Designing a minibinder against bacterial ribosomal protein uS8

The most distinctive residue of this site is a glutamate. It closes a helix directly after two lysines, so a binder meets a small patch of negative charge on an otherwise strongly basic edge. The target is small ribosomal subunit protein uS8 from Bacteria, which binds ribosomal RNA as part of the 30S subunit. The binder is a 63-residue minibinder made of three helices. Both the structures and the binding outcomes described here are computed predictions; none has been measured.

Target sequence: MDTIANMLTIIRNGCMAKKSEVIVQYSKINEKIIDIFKKEGFILGYEKEMKDNHPVIKVKLGYDDKKRPIINSLIRVSKPGRRVYVKHAAIQPVKRGLGVAILSTSKGVMTDKEAIKNNIGGELLCKIW

Starting design: MTIEEGIKLIGKMSREEKIRVLKELAEAIREEEKKEEEEGKENELLAELKVLHRTAYIEIAEQ

Structure prediction before any mutation:
């Protein structure tokens, strides 16, 4: 089971359906990715909640005045059956710098910009723009 | 002002006004990034500025 891919699919489908919020499965990695989404301005916020005795994350989705989603694209890169690692020198900008890549590194989960600044590579989890 | 009010305000702007606001938001984001780095703490204003910046860019990128 790829809980990151499941989360990204729920968010992507929610944006296409113009939902105000979506519920995704809680995991430590999912929360860290969603926190980056918030800090980078792709979502309006999130809250950790309990639903039927299971932790979940409620994600508030953003749209412009014409109901176009703030999130344009969500790409799952590294997968359980085919991991993708990148050295800091090989990190490429996402959408000419308008998007971000999210990496799992020895110093934590971070953006491509942070990884480059720290001269560290890692597992390339996903991209968003 | 709330983030939703900010999005609505940007939506009412002309294309030229949106381009100017994009530049102003980029400057404000740069300033808040410096504060976050110096203080070492999360910056709620920075996240909100980034939402507004991305909202304004949707309109520009579509044309």

The glutamate is Glu40 of the target, and the lysines before it are Lys38 and Lys39. Around them lie a loop (Gly41, Phe42, Ile43), a strand residue (Leu44), a mixed-charge loop (Asp64, Asp65, Lys66, Arg68) with Ile70 close by, and the outlying residues Lys60, Leu98 and Lys117.

In the starting design, helix 3 of the binder does most of the work. Its Lys50 pairs with target Glu40. Arg54 makes side-chain hydrogen bonds to the backbone of target Glu40 and Leu98. Val51 and Ile58 supply greasy contact, while Glu59 and Glu62 pair with target Arg68. Binder acids elsewhere answer the outlying lysines: Glu4 meets Lys60, Glu37 meets Lys117, Glu42 meets Lys39 and Glu44 meets Lys38.

Each design below changes the baseline, meaning the best design so far. A mutation is carried forward only when its design is predicted to beat that baseline.

1. The first design carries E33N, on helix 2 of the binder, and is predicted to bind far more weakly than the starting design. Glu33 has no steady contact with the target, and the model cannot place the asparagine variant reliably. The contacts therefore don't explain the size of the drop. The starting design remains the baseline.

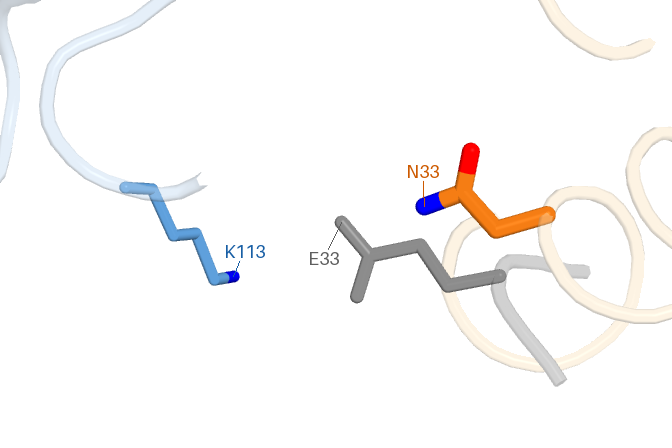
E33N on the binder, with target Lys113; the old side chain is gray, the new one orange and the target blue. Only one of the repeated predictions is pictured each time, with dashes for its possible hydrogen bonds; the discussion ignores those that don't recur across predictions.

2. K50Y, in helix 3, is predicted to impair binding severely. In the baseline, Lys50 lies against target Glu40 and forms a salt bridge with it. Tyrosine is bulky and uncharged, and no dependable arrangement emerges for it. The likely reason is the loss of the positive charge that answers Glu40. The baseline is unchanged.

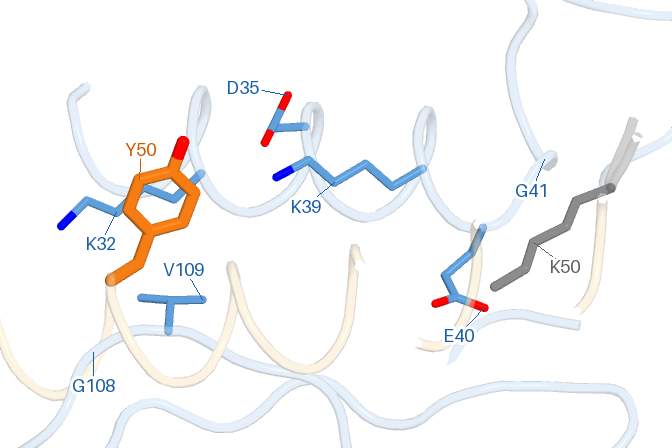
K50Y laid onto the earlier design's pose, with target residues including Lys39, Glu40 and Gly41.

3. With R54L, also in helix 3, the design ranks far worse than the baseline. Arg54 uses its side chain to hydrogen-bond to the backbone of target Glu40 and Leu98, and it also rests against Gly41, Phe42 and Ile70. Leucine could keep some of the greasy contact but cannot hydrogen-bond through its side chain, which probably accounts for the loss. The model finds no reliable pose, and the mutation is dropped.

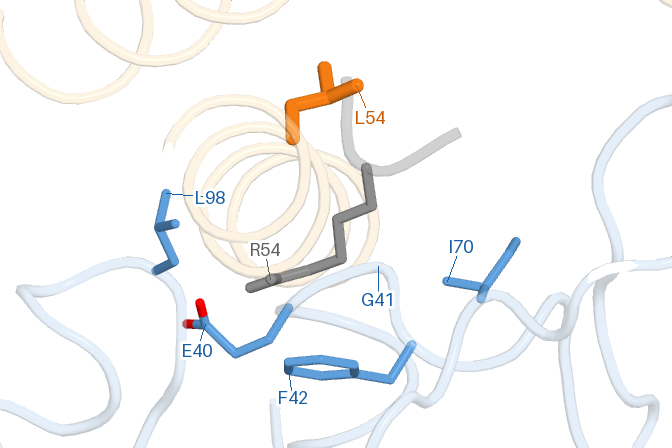
R54L laid onto the earlier design's pose, with target Glu40, Gly41, Phe42, Ile70 and Leu98.

4. This design combines E33G/Y57F/E62R, and by the model it is far less likely to bind than the baseline. Glu33 is on helix 2 and has no steady contact. The other two are on helix 3, where Tyr57 touches target Leu98 and Glu62 forms a salt bridge with target Arg68. An arginine at 62 would set positive charge against positive charge, which may contribute. The three mutations are not separated, however, and the variant's pose is unreliable. None is kept.

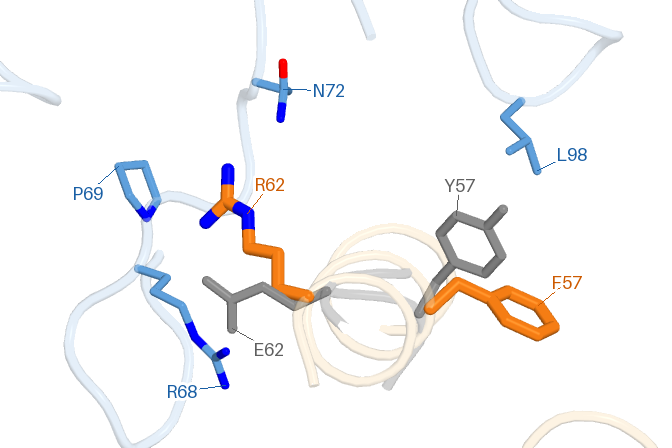
E62R and Y57F laid onto the earlier design's pose, with target Arg68, Pro69, Asn72 and Leu98.

5. V51R, in the middle of helix 3, is predicted to bind far more weakly. Val51 is a compact, greasy residue nestled against target Gly41 and Leu44. Arginine is much longer and charged, so it probably fits poorly beside a glycine and a leucine. No trustworthy pose comes out, and the baseline stands.

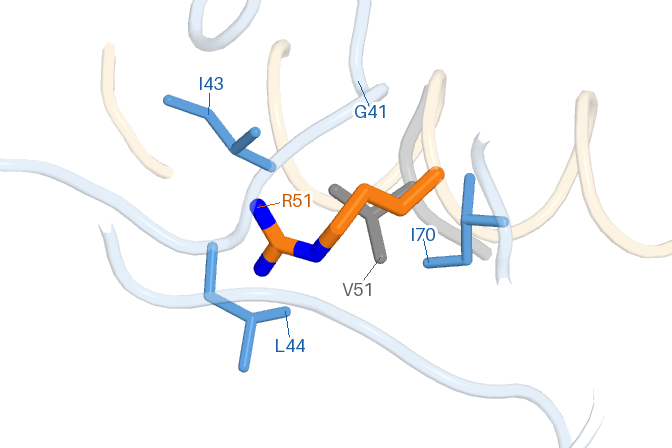
V51R on the binder, with target Gly41, Ile43, Leu44 and Ile70.

6. On helix 1, I7W makes the design rank far worse. Ile7 sits against target Asp64 in the baseline. Tryptophan is also hydrophobic but considerably larger, and crowding is the simplest explanation. The model offers no settled position for it, so this remains an inference. Ile7 stays.

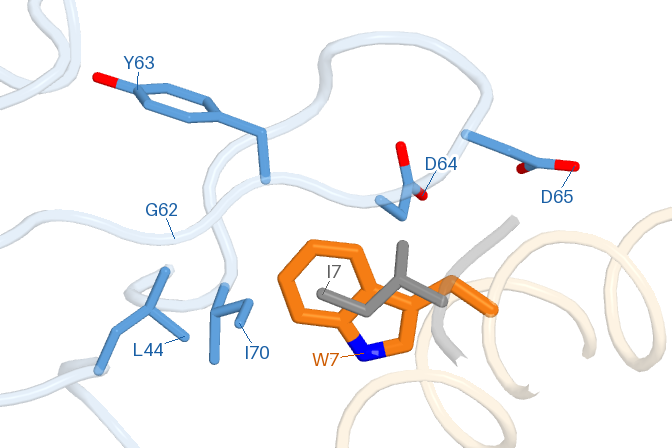
I7W on the binder, with target residues including Leu44, Asp64, Asp65 and Ile70.

7. I58Y, towards the end of helix 3, is predicted to impair binding by a large margin. Ile58 contacts target Asp64, Arg68 and Ile70, a small greasy surface bordered by charges. Tyrosine is bigger and carries a polar hydroxyl, and its size may be more than this spot allows. Its contacts cannot be read with confidence. The baseline keeps isoleucine.

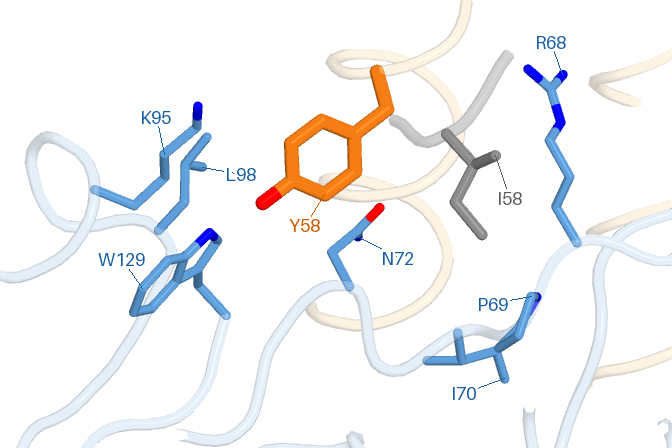
I58Y on the binder, with target residues including Arg68, Pro69, Ile70 and Leu98.

8. E62N, near the end of helix 3, is predicted to improve binding over the starting design. Glu62 both touches target Arg68 and forms a salt bridge with it; asparagine keeps the touch and gives up the salt bridge. Counting charge pairs would suggest the opposite result, so the contacts do not explain the gain. The mutation is carried forward, and the baseline now has Asn62.

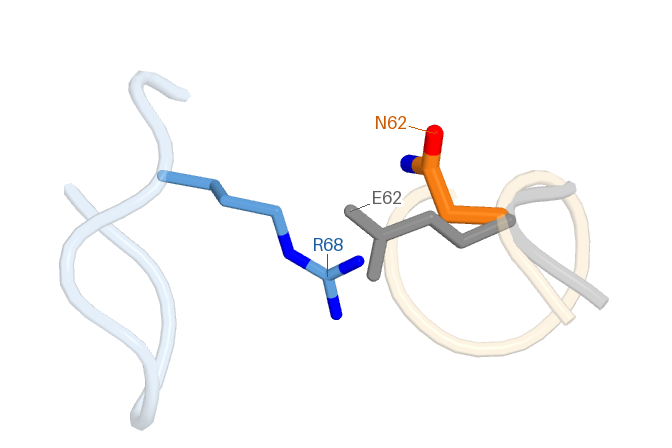
E62N on the binder, with target Arg68.

9. The mutation R54E returns to the arginine of helix 3, and the design is predicted to bind much more weakly than the new baseline. Arg54 still hydrogen-bonds to the backbone of target Glu40 and Leu98. Glutamate is shorter and reverses the charge, which would bring two acids together near Glu40, a plausible source of the penalty. The variant has no reliable pose. Arg54 is retained.

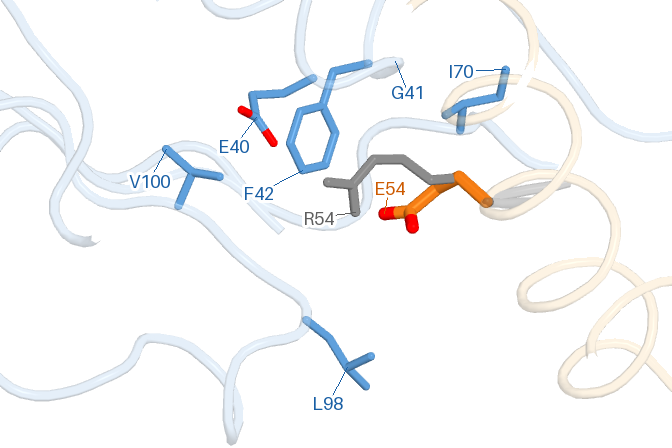
R54E laid onto the earlier design's pose, with target residues including Glu40, Gly41, Ile70 and Leu98.

10. N62Y replaces the recently adopted asparagine, and the design ranks worse than the baseline, though not drastically so. On paper tyrosine gains contact: it still rests against target Arg68, and it adds both packing and a hydrogen bond with target Asn72. Binder Glu59 also moves out of its unfavorable closeness to target Asp64. These changes look helpful, so the contacts leave the result unexplained. Asn62 stays in the baseline.

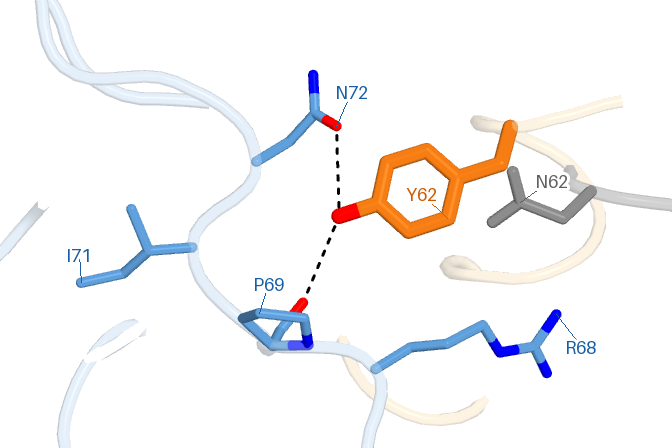
N62Y on the binder, with target Arg68, Pro69, Ile71 and Asn72.

11. K50P/Y57T/I58L makes three changes along helix 3, and the design is far less likely to bind, by the model. Lys50 pairs with target Glu40, Tyr57 meets Leu98, and Ile58 rests against Arg68 and Ile70. Proline tends to disrupt a helix when placed in its interior, so K50P may disturb the whole contact surface. The set doesn't show how much each mutation contributes, and the predicted pose is unreliable. All three are discarded.

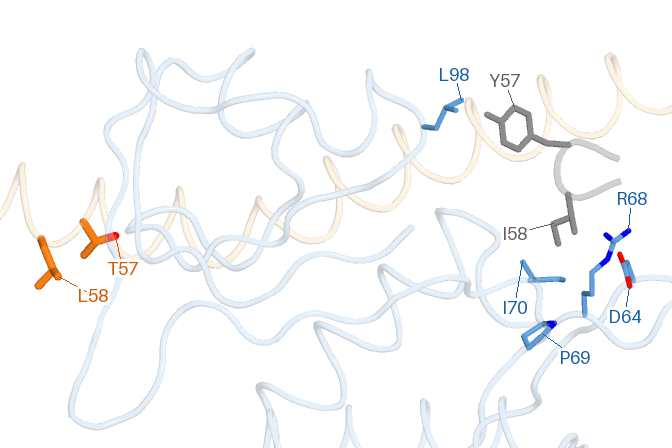
I58L and Y57T laid onto the earlier design's pose, with target Asp64, Arg68, Pro69, Ile70 and Leu98.

12. K50M, a single mutation in helix 3, is predicted to bind far more weakly than the baseline. Methionine is long and flexible, somewhat like lysine, but it has no charge to offer target Glu40. As with tyrosine at this position, the missing positive charge is the likeliest cause. The model cannot place the variant securely, and Lys50 remains.

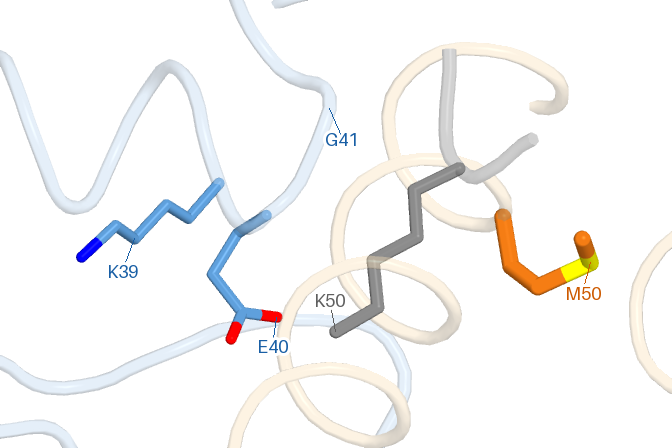
K50M laid onto the earlier design's pose, with target Lys39, Glu40 and Gly41.

13. I3V, near the start of helix 1, is predicted to bind more tightly than the baseline. Ile3 only grazes target Leu44, and the slightly smaller valine has no steady contact at all. The benefit therefore cannot be traced to a new interaction with the target. The mutation is accepted, giving a baseline with Val3 and Asn62.

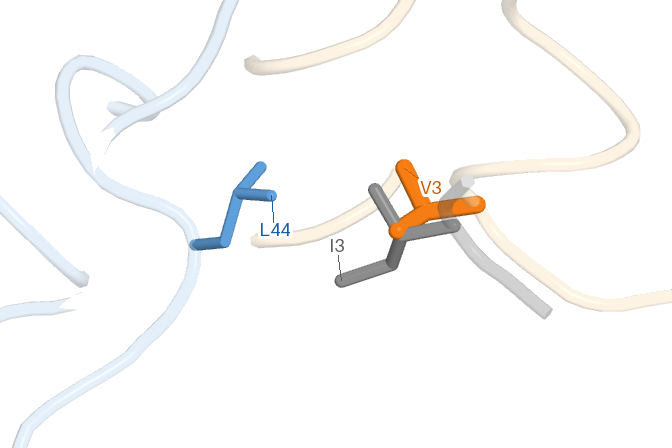
I3V on the binder, with target Leu44.

14. R30K/E42Y/E48Q touches helix 2, the following loop and helix 3, and the design ranks far worse. None of the three original residues has a steady target contact in the current baseline, although Glu42 pairs with target Lys39 in the starting design. E42Y and E48Q each remove a negative charge facing a basic target, which may matter. The mutations are not tested separately, and the pose is not dependable. None is carried forward.

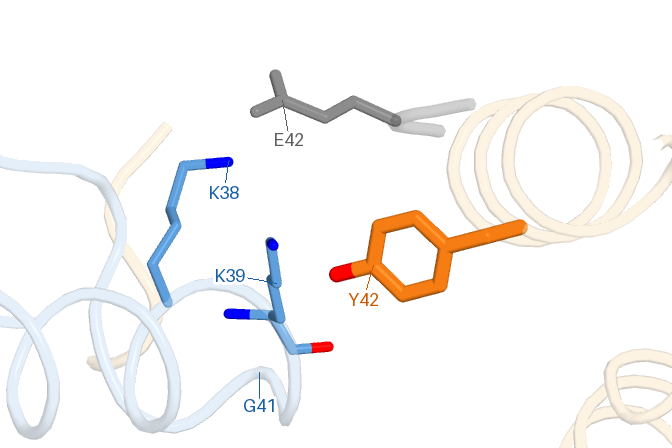
E42Y laid onto the earlier design's pose, with target Lys38, Lys39 and Gly41.

15. K50R swaps one positive residue of helix 3 for another, yet alone it is predicted to impair binding strongly. Arginine still lies against target Glu40 and hydrogen-bonds through its side chain to the backbone of target Lys39, but the salt bridge with Glu40 is no longer seen. That lost pairing could contribute, though it seems a small change for so large a drop. Lys50 is kept.

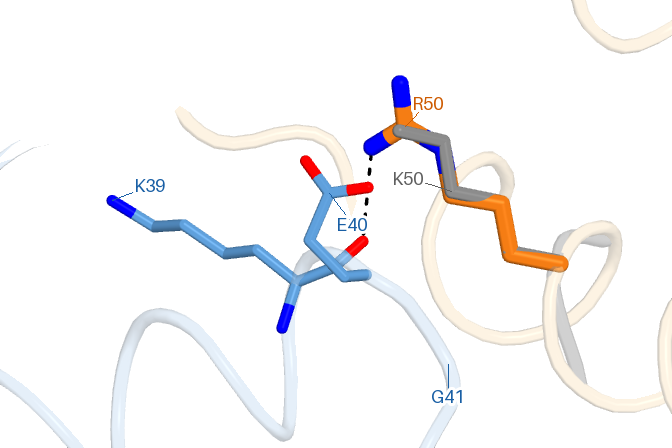
K50R on the binder, with target Lys39, Glu40 and Gly41.

16. With E37A, on helix 2, the design is predicted to bind more weakly than the baseline, by a plain rather than a large margin. Glu37 forms a salt bridge with target Lys117, a contact set apart from the helix 3 surface. Alanine has neither the charge nor the reach to replace it, so the lost salt bridge is a reasonable explanation. The baseline keeps Glu37.

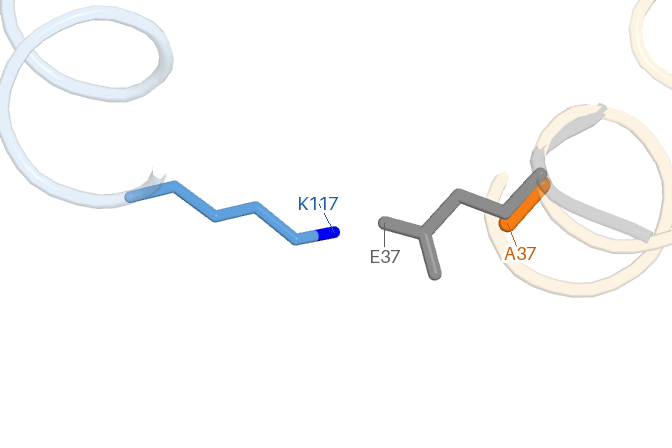
E37A on the binder, with target Lys117.

17. E42Y/K50R/Q63D alters the loop before helix 3, helix 3 itself and the binder's last residue. It is predicted to bind far more weakly. Glu42 and Gln63 have no steady contact in the baseline, while Lys50 pairs with target Glu40. K50R alone is already predicted to be very costly here, so it may account for much of the loss. What the other two add is unknown, since the pose is unreliable. The baseline does not change.

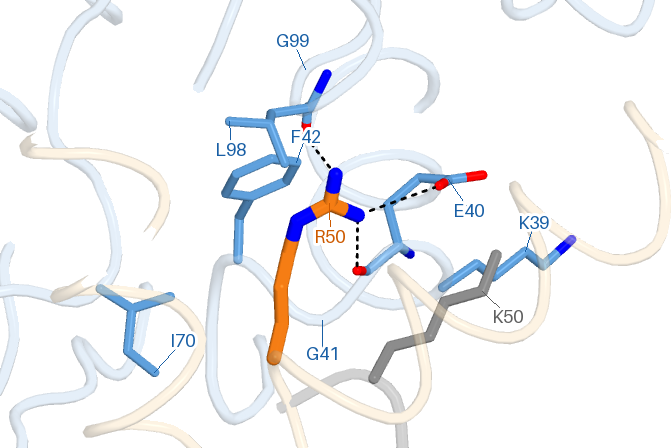
K50R on the binder, with target residues including Lys39, Glu40, Gly41 and Leu98.

18. E42D/K50R/T55V, one loop mutation and two on helix 3, is predicted to improve binding. Asp42 forms a salt bridge with target Lys39, where Glu42 has no steady contact in the baseline. Arg50 keeps its touch on target Glu40 and its hydrogen bond to the backbone of Lys39. Val55 meets Ile70 as well as Asp64, whereas Thr55 reaches only Asp64; binder Ala47 also settles against Lys39. Because K50R alone fares badly on this same baseline, the gain depends on its partners, but their shares cannot be separated. All three are carried forward.

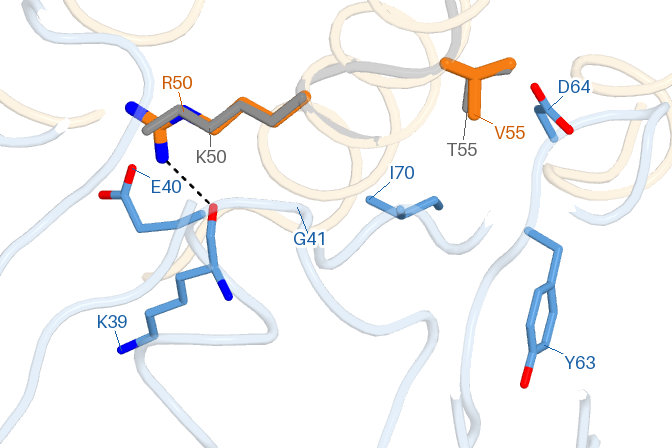
K50R and T55V on the binder, with target residues including Lys39, Glu40, Asp64 and Ile70.

19. G11Y, on helix 1, ranks worse than the updated baseline. Gly11 just brushes target Asp65 and Lys66, and tyrosine makes fuller contact with both. Elsewhere, binder Lys18 no longer sits near the like-charged Lys66, but Glu59 loses its salt bridge with that same lysine. This lost pairing may outweigh the added contact. Gly11 is retained.

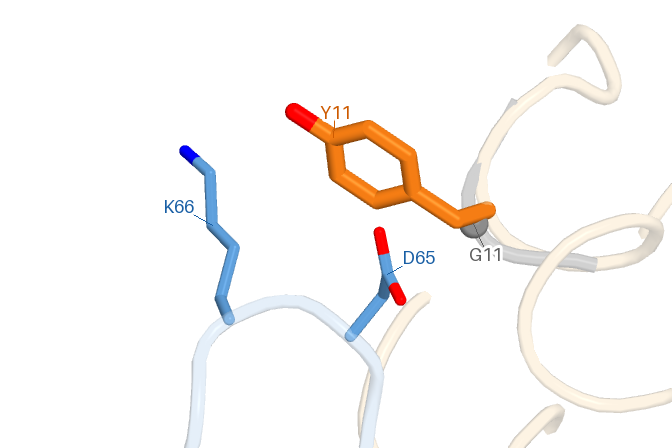
G11Y on the binder, with target Asp65 and Lys66.

The best design overall is therefore the one from paragraph 18. It carries I3V/E42D/K50R/T55V/E62N relative to the starting design and is predicted to bind far more tightly than it.

Final design: MTVEEGIKLIGKMSREEKIRVLKELAEAIREEEKKEEEEGKDNELLAELRVLHRVAYIEIANQ

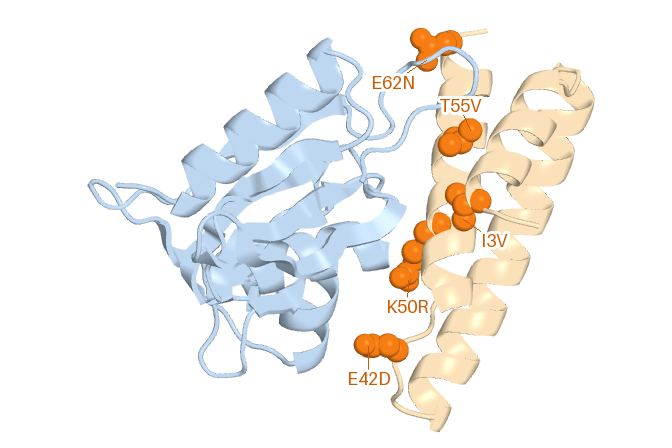
The whole final complex, with the target in pale blue, the binder in pale orange and the side chains that differ from the start as orange spheres.

What this target wants from a binder

The predictions favor a helix that sets positive charge against target Glu40, with compact greasy residues beside it. Position 54 is the clearest case: arginine reaches the backbone of Glu40 and Leu98, and both leucine and glutamate are predicted to be very costly. Position 50 also favors a basic residue, since tyrosine and methionine fare badly. Charge alone is not enough, however: arginine there is favored only together with E42D and T55V.

Between these contacts, size matters. Position 51 suits valine against Gly41 and Leu44, and a long charged arginine is disfavored. Position 58 suits isoleucine near Arg68 and Ile70; tyrosine is disfavored, while leucine appears only in a combination that also includes a proline. Position 55 may gain from valine beside Ile70, but only a combined design supports this. On helix 1, isoleucine at 7 is preferred to tryptophan, and glycine at 11 to tyrosine.

Around this core, the target's lysines call for acids. Glu37 opposite Lys117 is supported by a single mutation. Asp42 opposite Lys39 is promising but was tested only with other changes. Glu4, Glu44 and Glu59 pair with Lys60, Lys38 and Lys66 in the final model, though none was itself mutated.

More contact is not always better. At position 62, asparagine is favored over a glutamate that forms a salt bridge and over a tyrosine that touches more of the target. Valine at 3 and glutamate at 33 are also favored without any steady contact to explain why. The predictions advise against removing the basic residues facing Glu40, forcing large side chains into tight places, and assuming that a residue without visible contacts is free to change.